Client: The target is the ketosteroid isomerase-like protein from Wenzhouxiangella, and the binder is an 82-residue minibinder.
Target sequence: MKPTAPLNSPPPSTAEVASGFIALWRAGEFRAAGEKYWAEEVVSIEPHDLSDGTAAVCCGIEAVRAKTRRWLATHGIEDLSLDGPFITGDRFAIFADLIIAHAGRRIPHSQIAIFTVRDGRIIEERHFYD
Starting binder: SESKEKILQELQLLIEDLFRLADRLQEEFNRRRRRRRRRRRRDDDDEDDEEEEDEREFRRERRELRELFIELVNRKADLENQ

The two are predicted to dock like this:
């Protein structure tokens, strides 16, 4: 659930978005992080199509929600460790190490995620992994 | 001071370059992966070894990138706090 801001409050800064977003990721609240910070027009960019057939590039909050729900329905995330946020201008980067639990297997996974912020919302997320 | 501000600006530009480098490293890795998959033939052990080498190199490049981000961002923050 998104927090309700007072009418005359400015949007959170990039640093405030970054801090709030990674706090939710550290708490395992991946859906909530997105619901709180994704812009309506968010674009999510994976390095390639996902194994469930989801396209590498998802445009718009509905597509990004669907991707996230599909992935989380079949995968677990364990032992999450995050470095960051590393902030510059309207962007921030995080480095994630985790275990992906899927189909009875536990697979180490490592990635960079880079986010672009506008008006206190994430308008782009890019993921970097093999 | 004016010197301090100039150094901070240069650090900012270097950090921004690291974001672009991340894009370039991913694009190159993806390009190599696509080329191997288009050429893939059954039971080709040499292509499996090449894939493992490319993955290891990419992971090393990502680790080095992580270290550079940490160093530059920390140095910028330290200087800002002087």
């Amino acid at each position: 659930m998104k927090p309700t801001a007072p009418l005359n409050s400015p949007p959170p800064s990039t640093a405030e978005v970054a801090s709030g977003f990674i706090a939710l990721w550290r708490a395992g609240e991946f859906r909530a992080a997105g619901e709180k910070y994704w812009a309506e027009e968010v674009v999510s960019i994976e390095p390639h199509d996902l194994s469930d057939g989801t396209a590498a590039v998802c445009c718009g909050i509905e597509a990004v929600r669907a991707k996230t729900r599909r992935w989380l329905a079949t995968h677990g995330i364990e032992d999450l460790s995050l470095d960051g946020p590393f902030i510059t201008g309207d962007r921030f980067a995080i480095f994630a190490d985790l275990i992906i639990a899927h189909a009875g297997r536990r697979i180490p996974h490592s990635q960079i995620a880079i986010f672009t912020v506008r008006d206190g919302r994430i308008i782009e997320e890019r993921h970097f992994y093999d | 001071s004016e010197s301090k501000e100039k150094i901070l600006q240069e650090l900012q530009l270097l950090i921004e370059d690291l974001f672009r480098l991340a894009d370039r490293l991913q694009e190159e890795f993806n390009r190599r992966r696509r080329r191997r998959r288009r050429r893939r033939r059954r039971d080709d052990d040499d292509e499996d070894d090449e894939e493992e080498e490319d993955e290891r190199e990419f992971r090393r490049e990502r680790r080095e990138l992580r270290e550079l981000f940490i160093e530059l961002v920390n140095r910028k923050a330290d200087l800002e706090n002087q």

Consultant: Structures and outcomes alike are a prediction model's view of this interface; none of it is a laboratory measurement.

Client: The first candidate is I15F + R66V + F69M. Which better describes it: a stronger binder than the starting design, or a weaker one?

Consultant: A much weaker one, by prediction. In the starting design, Ile15 on the binder's first helix packs against the target's Thr88. On the second helix, Arg66 forms salt bridges with Asp83 and Asp97 and lies against Phe95, while Phe69 packs on Phe86, Ala93 and Phe95. With all three replacements, the model finds no dependable placement, so there are no new contacts to read. Val66 cannot carry Arg66's charge, a plausible part of the loss, but the three changes can't be separated. The starting design remains the current lead.

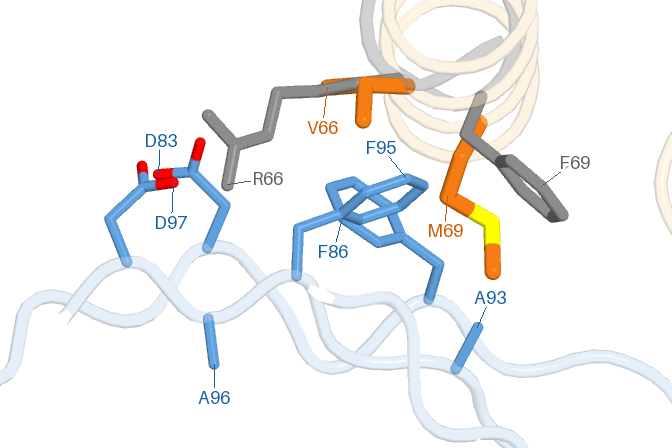
F69M and R66V laid onto the earlier design's pose, with old side chains gray, new ones orange, and target residues including Asp83, Phe86, Phe95 and Asp97 blue. Each close-up shows one of several predicted models, with close polar atoms joined by dashes; the description keeps to bonds found in a majority of the models.

Client: Next, Q12N, near the start of the first helix. Does it cost us anything in binding to the target?

Consultant: No, it gains a great deal of predicted binding. Gln12 hydrogen-bonds to the target's Thr88; the shorter Asn12 hardly reaches it. The visible gains are on the other helix, where the binder's Arg62 adds a hydrogen bond to Ser110 and packing on Tyr129. Why a change at position 12 should bring that about, the contacts don't say. Q12N is carried forward as the current lead.

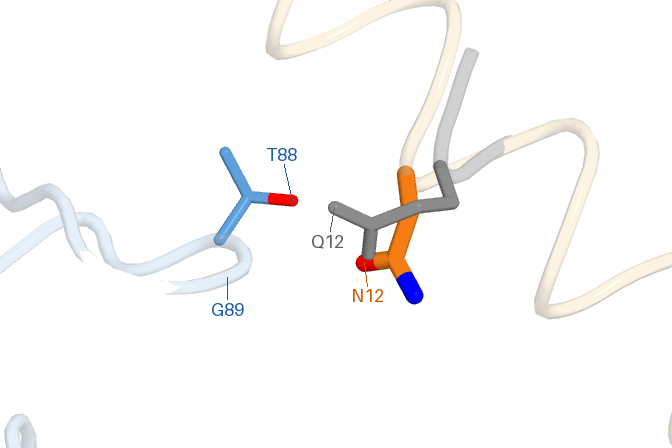
Q12N beside the target's Thr88 and Gly89.

Client: On top of Q12N, take A22I + N30H + R62H. How does this candidate bind compared with the current lead?

Consultant: Far more weakly, according to the model. In the lead, Ala22 packs on the target's Phe128 and Asn30 hydrogen-bonds to the backbone of Pro47, both from the first helix. Arg62, on the second, hydrogen-bonds to Ser110 and its backbone, packs on Ile112 and Tyr129, and pairs with Asp130. The candidate has no trustworthy pose. Histidine is shorter than arginine and usually uncharged, so it is a poor stand-in at 62, but blame can't be divided among three replacements. The lead stands.

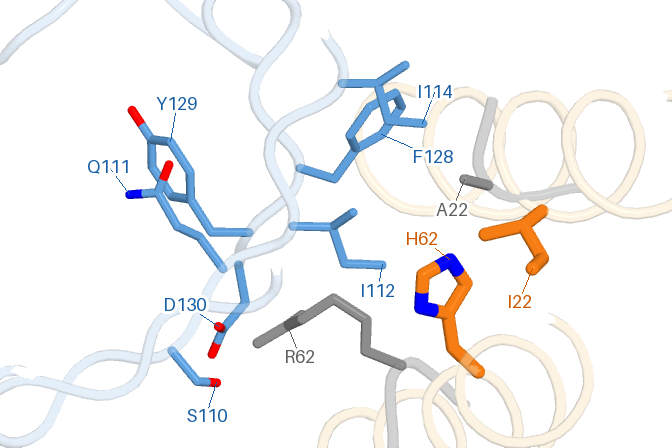
R62H and A22I laid onto the earlier design's pose, near the target's Ser110, Ile112, Phe128, Tyr129 and Asp130.

Client: Now Q26Y alone, midway along the first helix. If we swap it in, does the binder hold onto the target any differently?

Consultant: Yes, it is predicted to lose much of its hold. Gln26 packs on the target's Pro47 and Phe128, and its side chain hydrogen-bonds to the backbone of Tyr129. Tyr26 keeps the packing but not the hydrogen bond. Nearby, the binder's Asp23 no longer packs on Phe128, and Arg62 loses its bond to the backbone of Ser110. The likely problem is that a bulky aromatic ring replaces a compact polar side chain. Gln26 stays.

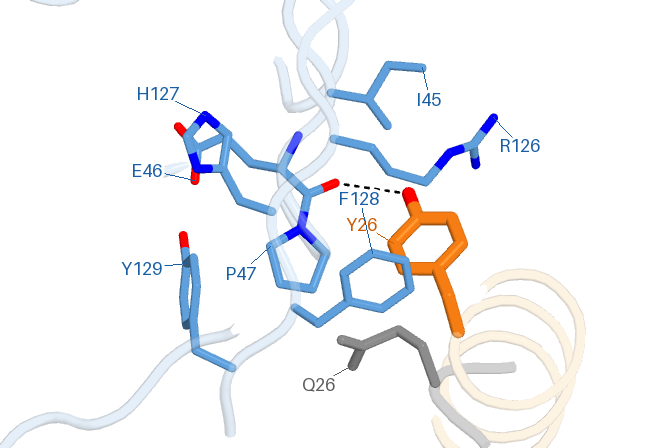
Q26Y among the target's Pro47, Arg126, Phe128 and Tyr129.

Client: Then F19N + Q26A + F58Y. If this candidate were adopted, would it be worth keeping for binding purposes?

Consultant: No, predicted binding declines sharply with it. Phe19, on the first helix, packs on the target's Thr88, Arg91, Ala93 and Ile114. Gln26 makes the contacts just described, and Phe58, on the second helix, lies against Tyr129 and Asp130. The model can't place the candidate reliably. Asn19 trades a large nonpolar ring for a small polar group, which probably suits that surface poorly, though the trial doesn't isolate it. The lead is unchanged.

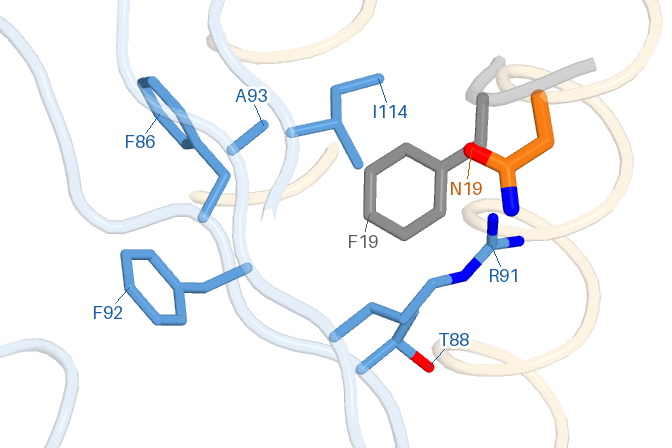
F19N laid onto the earlier design's pose, near the target's Phe86, Thr88, Arg91, Ala93 and Ile114.

Client: I15L + F29N puts both replacements on the first helix. Does it raise binding?

Consultant: It doesn't; it lowers it by a wide margin in the prediction. Leu15 still packs on the target's Thr88, as Ile15 does. Phe29 packs on Asp130, whereas Asn29 hydrogen-bonds to it. The binder's Arg33 gains packing on His48, but Asp23 loses Phe128, Arg59 its salt bridge with Asp130, and Arg62 its hydrogen bond to Ser110. One new polar contact seems not to repay the lost aromatic bulk, but I15L is present too. Neither replacement is kept.

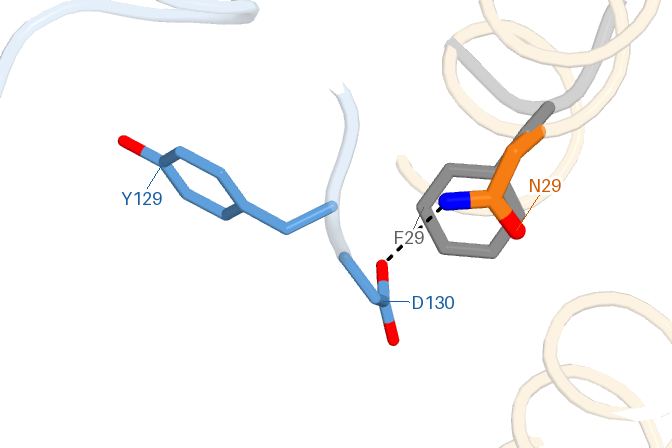
F29N beside the target's Tyr129 and Asp130.

Client: Consider F19D + Q26V + R33E, again all on the first helix. Is it a stronger binder than the current lead, or a weaker one?

Consultant: A far weaker one, as modelled. In the lead, Phe19 packs across Thr88, Arg91, Ala93 and Ile114, Gln26 makes its packing and backbone hydrogen bond, and Arg33 makes only slight contact with the target's His48 and Asp130. The candidate settles into no reliable pose. Asp19 puts a charge where a nonpolar ring was, and Glu33 brings a negative charge near Asp130; either could hurt, and the trial can't say which does. The lead remains.

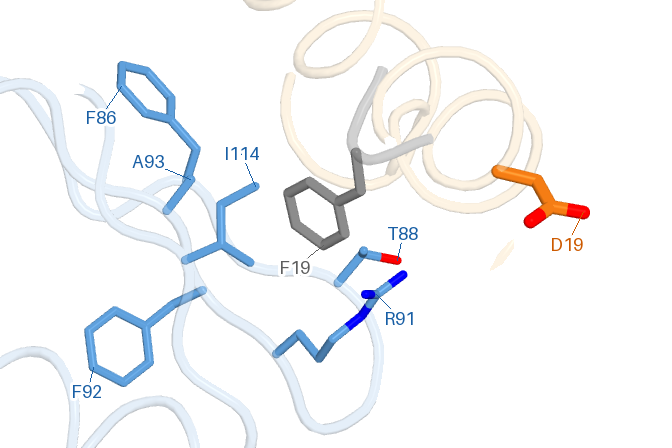
F19D laid onto the earlier design's pose, near the target's Phe86, Thr88, Arg91, Ala93 and Ile114.

Client: A22G + E55M + R62A touches both helices. Does it cost us anything in binding to the target?

Consultant: Yes, a large share of the predicted binding is lost. Ala22 packs on the target's Phe128. Glu55, on the second helix, packs on Asp130 despite sharing its negative charge. Arg62 holds Ser110, Ile112, Tyr129 and Asp130. No confident placement survives the three replacements. Ala62 has neither the length nor the charge for Arg62's contacts, a reasonable suspect but not an isolated one. The lead carries on.

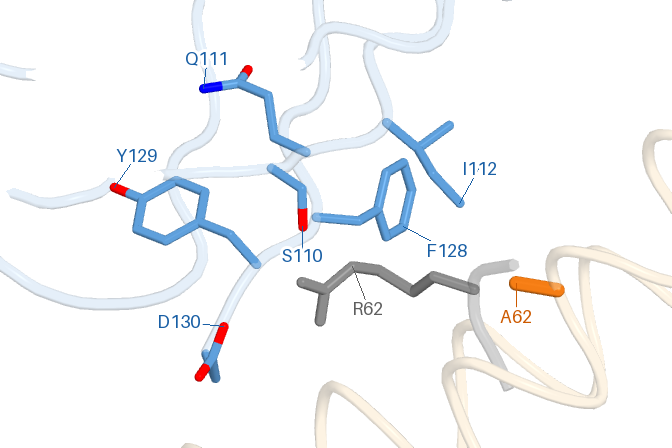
R62A laid onto the earlier design's pose, near the target's Ser110, Ile112, Tyr129 and Asp130.

Client: L68A sits on the second helix. How does this candidate bind compared with the current lead?

Consultant: Much more weakly, the model suggests. Neither Leu68 nor Ala68 makes a steady contact with the target. The differences lie elsewhere: the binder's Arg33 gains packing on His48, while Arg62 loses its hydrogen bond to Ser110 and its packing on Tyr129. Leu68 may instead help hold the binder's own helices together, a job that the smaller alanine would do less well; the target contacts can't confirm that. Leu68 stays.

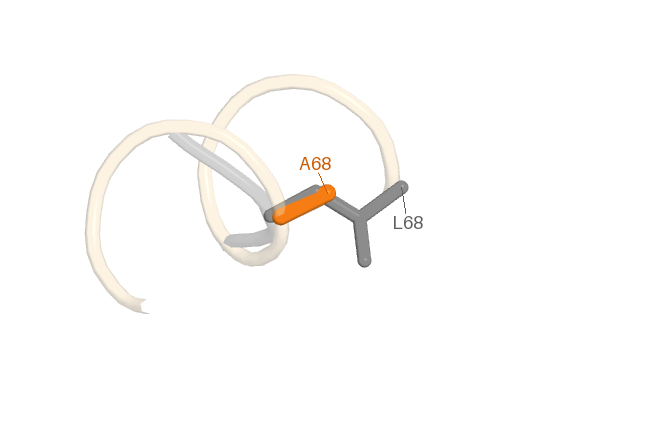
L68A on the binder's second helix, with no target residue close enough to be drawn.

Client: F29L + E55Y places both replacements near the target's Asp130. If we swap it in, does the binder hold on any differently?

Consultant: Yes, it loses a lot of its predicted hold. Phe29 and Glu55 both pack on Asp130 in the lead, and Leu29 and Tyr55 still do. The binder's Arg33 gains packing on His48 and Arg62 on Ser110, but Arg62 gives up its hydrogen bond to Ser110 and its packing on Tyr129. Those shifts hardly account for so large a drop, and the pair can't be split. The lead keeps Phe29 and Glu55.

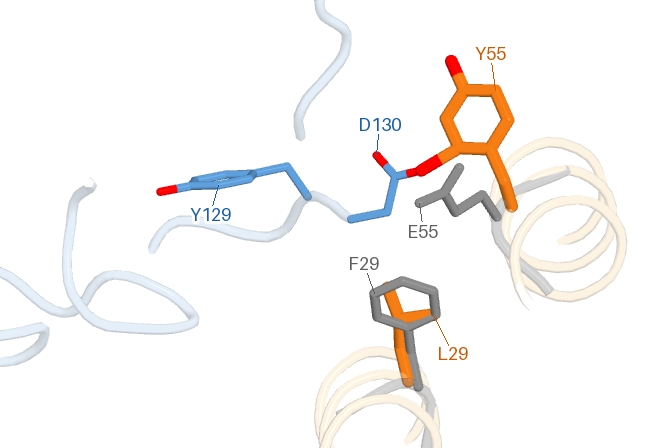
F29L and E55Y beside the target's Tyr129 and Asp130.

Client: R62M tests position 62 by itself. If it were adopted, would it be worth keeping for binding purposes?

Consultant: No, predicted binding declines with it, plainly though not drastically. Arg62 hydrogen-bonds to Ser110 and its backbone, packs on Ile112 and Tyr129, and forms a salt bridge with Asp130. Met62 keeps only the packing on Ile112. Arg59 on the binder picks up packing on Asp130, evidently not enough to compensate. Methionine offers bulk without charge, which probably explains the loss. Arg62 stays.

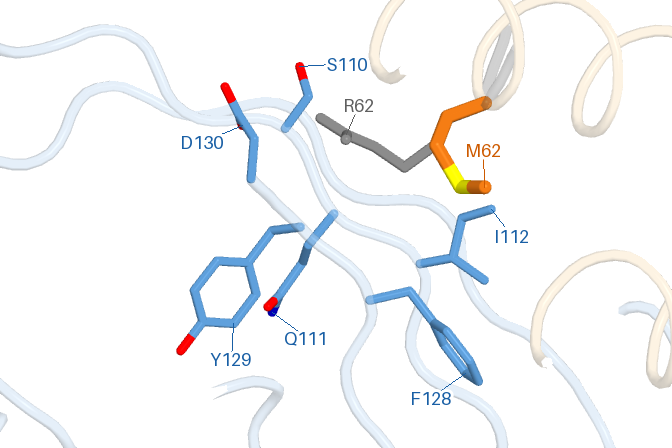
R62M near the target's Ser110, Ile112, Tyr129 and Asp130.

Client: D23N removes a charge from the first helix and little else. Does it raise binding?

Consultant: It doesn't; the model has it lowering binding, by a plain margin. Asp23 forms a salt bridge with the target's Arg126 and packs on Phe128. Asn23 keeps the packing but, being neutral, not the salt bridge. The binder's Asn12 gains a hydrogen bond from its own backbone to Thr88. Losing the charge pairing is a likely part of the decline. Asp23 is retained.

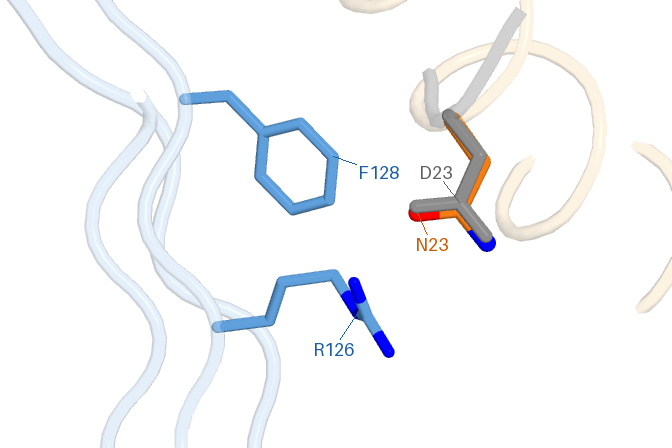
D23N beside the target's Arg126 and Phe128.

Client: With F29E + E55D, both positions facing Asp130 would be acidic. Is this a stronger binder than the current lead, or a weaker one?

Consultant: A far weaker one, in the prediction. Phe29 and Glu55 both pack on the target's Asp130 in the lead, Glu55 with a like charge close by. The candidate yields no pose worth reading. Glu29 adds a second negative charge where Asp130 is already negative, so repulsion is a fair inference, with E55D's own share unknown. The lead is unaltered.

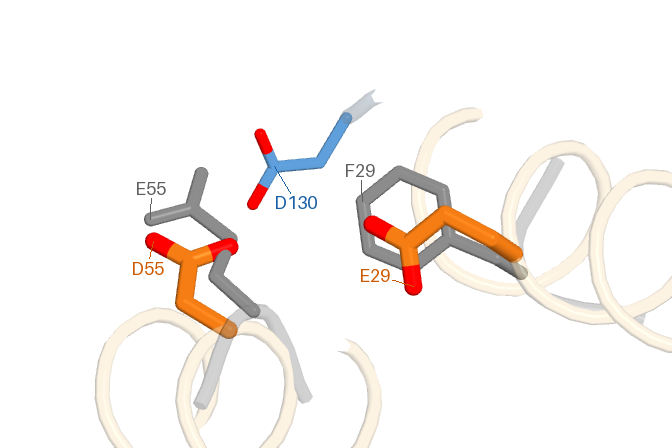
F29E and E55D beside the target's Asp130.

Client: E55M takes the acidic group away from Asp130. Does it cost us anything in binding to the target?

Consultant: Yes, some predicted binding is lost, a plain drop rather than a collapse. Glu55 packs on Asp130 although the charges match; Met55 scarcely touches it. The backbone of the binder's Asn12 gains a hydrogen bond to Thr88. Removing a like charge might be expected to help, so the thinner contact is at best a partial explanation. Glu55 stays for now.

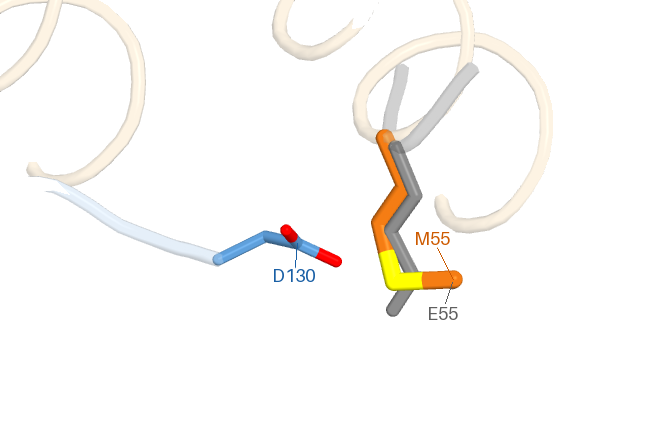
E55M beside the target's Asp130.

Client: F19W + R62Q + F69L changes three contact positions. How does this candidate bind compared with the current lead?

Consultant: Far more weakly, as computed. Trp19 still packs on the target's Thr88, Ala93 and Ile114 but loses Arg91. Gln62 keeps Ile112 and gives up the rest of Arg62's contacts, including the salt bridge with Asp130. Leu69 holds Phe86 and Phe95 but not Ala93. The binder's Lys76 gains a hydrogen bond to the backbone of Ile87. The missing charge at 62 probably matters, but no single replacement can be held responsible. The lead remains Q12N alone.

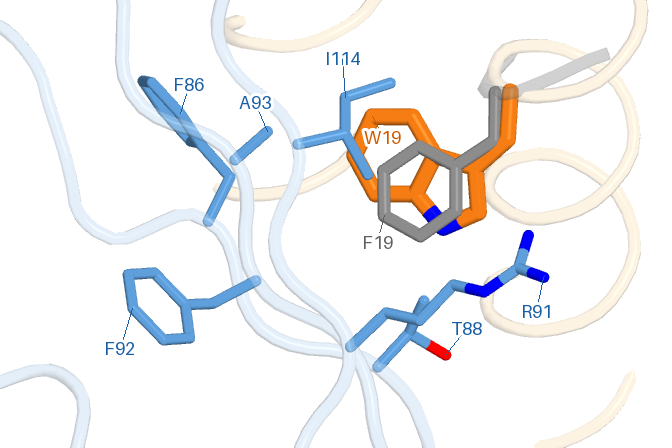
F19W near the target's Phe86, Thr88, Arg91, Ala93 and Ile114.

Client: I7R + E55K + I70R adds three positive side chains. If we swap it in, does the binder hold onto the target any differently?

Consultant: Yes, it is predicted to hold on better. Position 7, on the first helix, has no steady target contact before or after. Lys55 packs on Asp130 as Glu55 did, now with the opposite charge. Ile70, on the second helix, packs on Phe86; Arg70 keeps that and adds a salt bridge with Asp83. The binder's Asn12 gains packing on Thr88, and Arg59 on Asp130. Pairing positive side chains with acidic target residues likely helps, though the gain belongs to the set. All three join Q12N in the current lead.

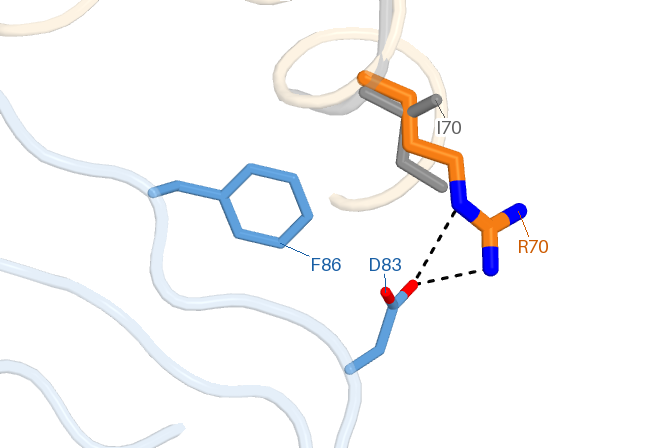
I70R beside the target's Asp83 and Phe86.

Client: From that new lead, F58D alters one residue on the second helix. If it were adopted, would it be worth keeping for binding purposes?

Consultant: No, predicted binding falls steeply with it. Phe58 packs on the target's Tyr129 and Asp130; Asp58 has no steady contact, and the whole pose shifts. On the binder, Ile15 and Phe19 now pack on Phe86, and Asp23 pairs with Arg91, while Asn12 and Ile15 lose their contacts with Thr88. An acidic group in place of an aromatic ring beside Asp130 is a likely cause. Phe58 stays.

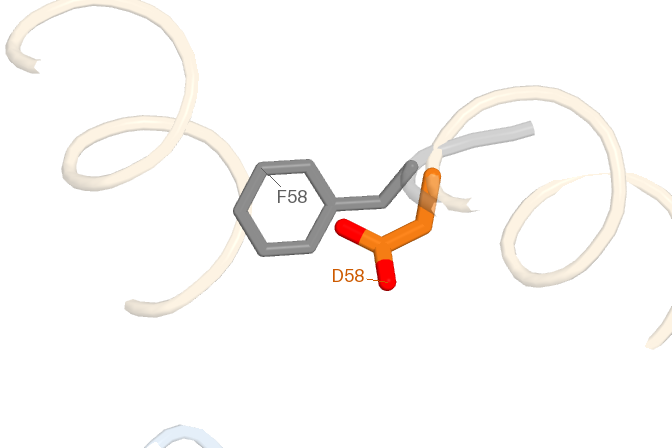
F58D, with the old binder laid onto the new pose and no target residue close enough to be drawn.

Client: E16H + F19W + R70N spans both helices. Does it raise binding?

Consultant: It doesn't; it lowers it heavily in the prediction. Glu16 packs on the target's Thr88, and His16 has no steady contact. Phe19 touches Thr88, Arg91, Phe92, Ala93 and Ile114; Trp19 keeps only Arg91 and Ile114. Asn70 still packs on Phe86 but, without a charge, loses the salt bridge with Asp83. Elsewhere on the binder, Leu65 gains Ile112, Asn12 loses its hydrogen bond to Thr88, and Phe69 loses Ala93. The contacts thin at all three positions, so the loss is shared. The lead holds.

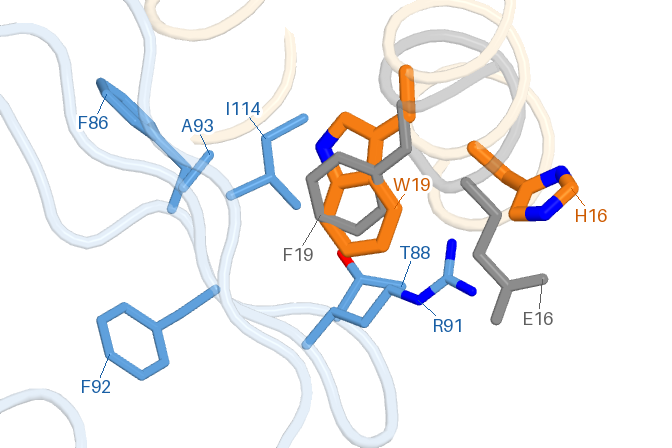
F19W and E16H near the target's Thr88, Arg91, Phe92, Ala93 and Ile114.

Client: D23T + F69I comes next. Is it a stronger binder than the current lead, or a weaker one?

Consultant: A stronger one, by prediction. Thr23 only grazes Arg126 and Phe128, so the salt bridge goes, as it did with D23N. Ile69 keeps Phe86 and Phe95 but releases Ala93. Around them on the binder, Arg62 gains packing on Ser110, Leu65 packs on Ile112, and Arg66 hydrogen-bonds to the backbone of Ala96. Asn12 loses its side-chain contacts with Thr88, and Lys55 its packing on Asp130. The new contacts around Ile69 may outweigh those losses, but the two replacements weren't separated. Both are carried forward.

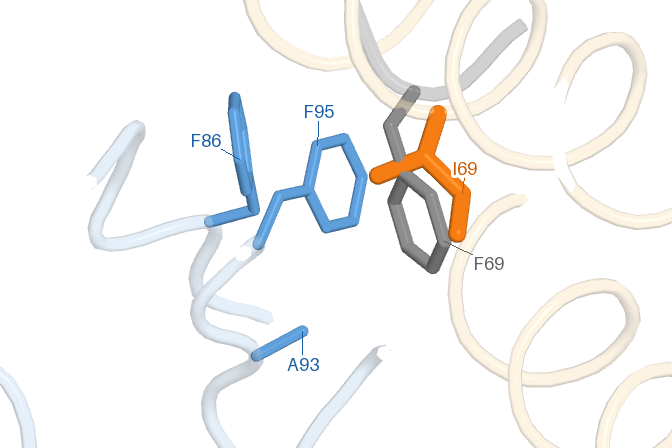
F69I beside the target's Phe86, Ala93 and Phe95.

Client: Where does that leave the design?

Consultant: This candidate is the overall best, and it is predicted to bind far better than the starting design. It carries I7R + Q12N + D23T + E55K + F69I + I70R.
Final binder: SESKEKRLQELNLLIEDLFRLATRLQEEFNRRRRRRRRRRRRDDDDEDDEEEEDKREFRRERRELRELIRELVNRKADLENQ

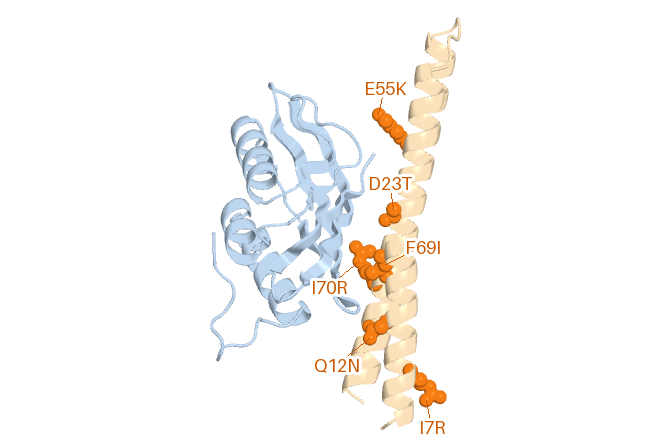
The whole final complex, target pale blue and binder pale orange, with side chains that differ from the start shown as orange spheres.

Client: So what does this target want from a binder?

Consultant: The predictions favor two helices with distinct jobs. On the first, they favor an aromatic at 19 against Thr88, Arg91, Phe92, Ala93 and Ile114. Phenylalanine is the safest choice: asparagine, aspartate and tryptophan all appeared in losing candidates, though never alone. Gln26 is better supported, since tyrosine alone did much worse; what serves there is a compact side chain that hydrogen-bonds to the backbone of Tyr129. Phe29 also looks worth keeping, with less certainty.

On the second helix, Phe58 should stay aromatic and uncharged beside Tyr129 and Asp130. Arg62 needs length and positive charge to reach Ser110, Ile112 and Asp130; methionine alone cost binding. Arginine at 66 and 70 can pair with Asp97 and Asp83, while a branched nonpolar residue such as Ile69 can sit against Phe86 and Phe95. The support for 66, 69 and 70 comes only from combined changes.

What to avoid is new negative charge near Asp130, and polar or charged groups in place of Phe19. Lys55 is a reasonable choice near that aspartate, but losing the acid isn't enough by itself, as E55M shows. Position 23 is unsettled: asparagine alone hurt, while threonine came with a gain alongside F69I. Finally, Leu68 and Asn12 are reminders that a residue with little or no target contact can still matter a great deal in the prediction.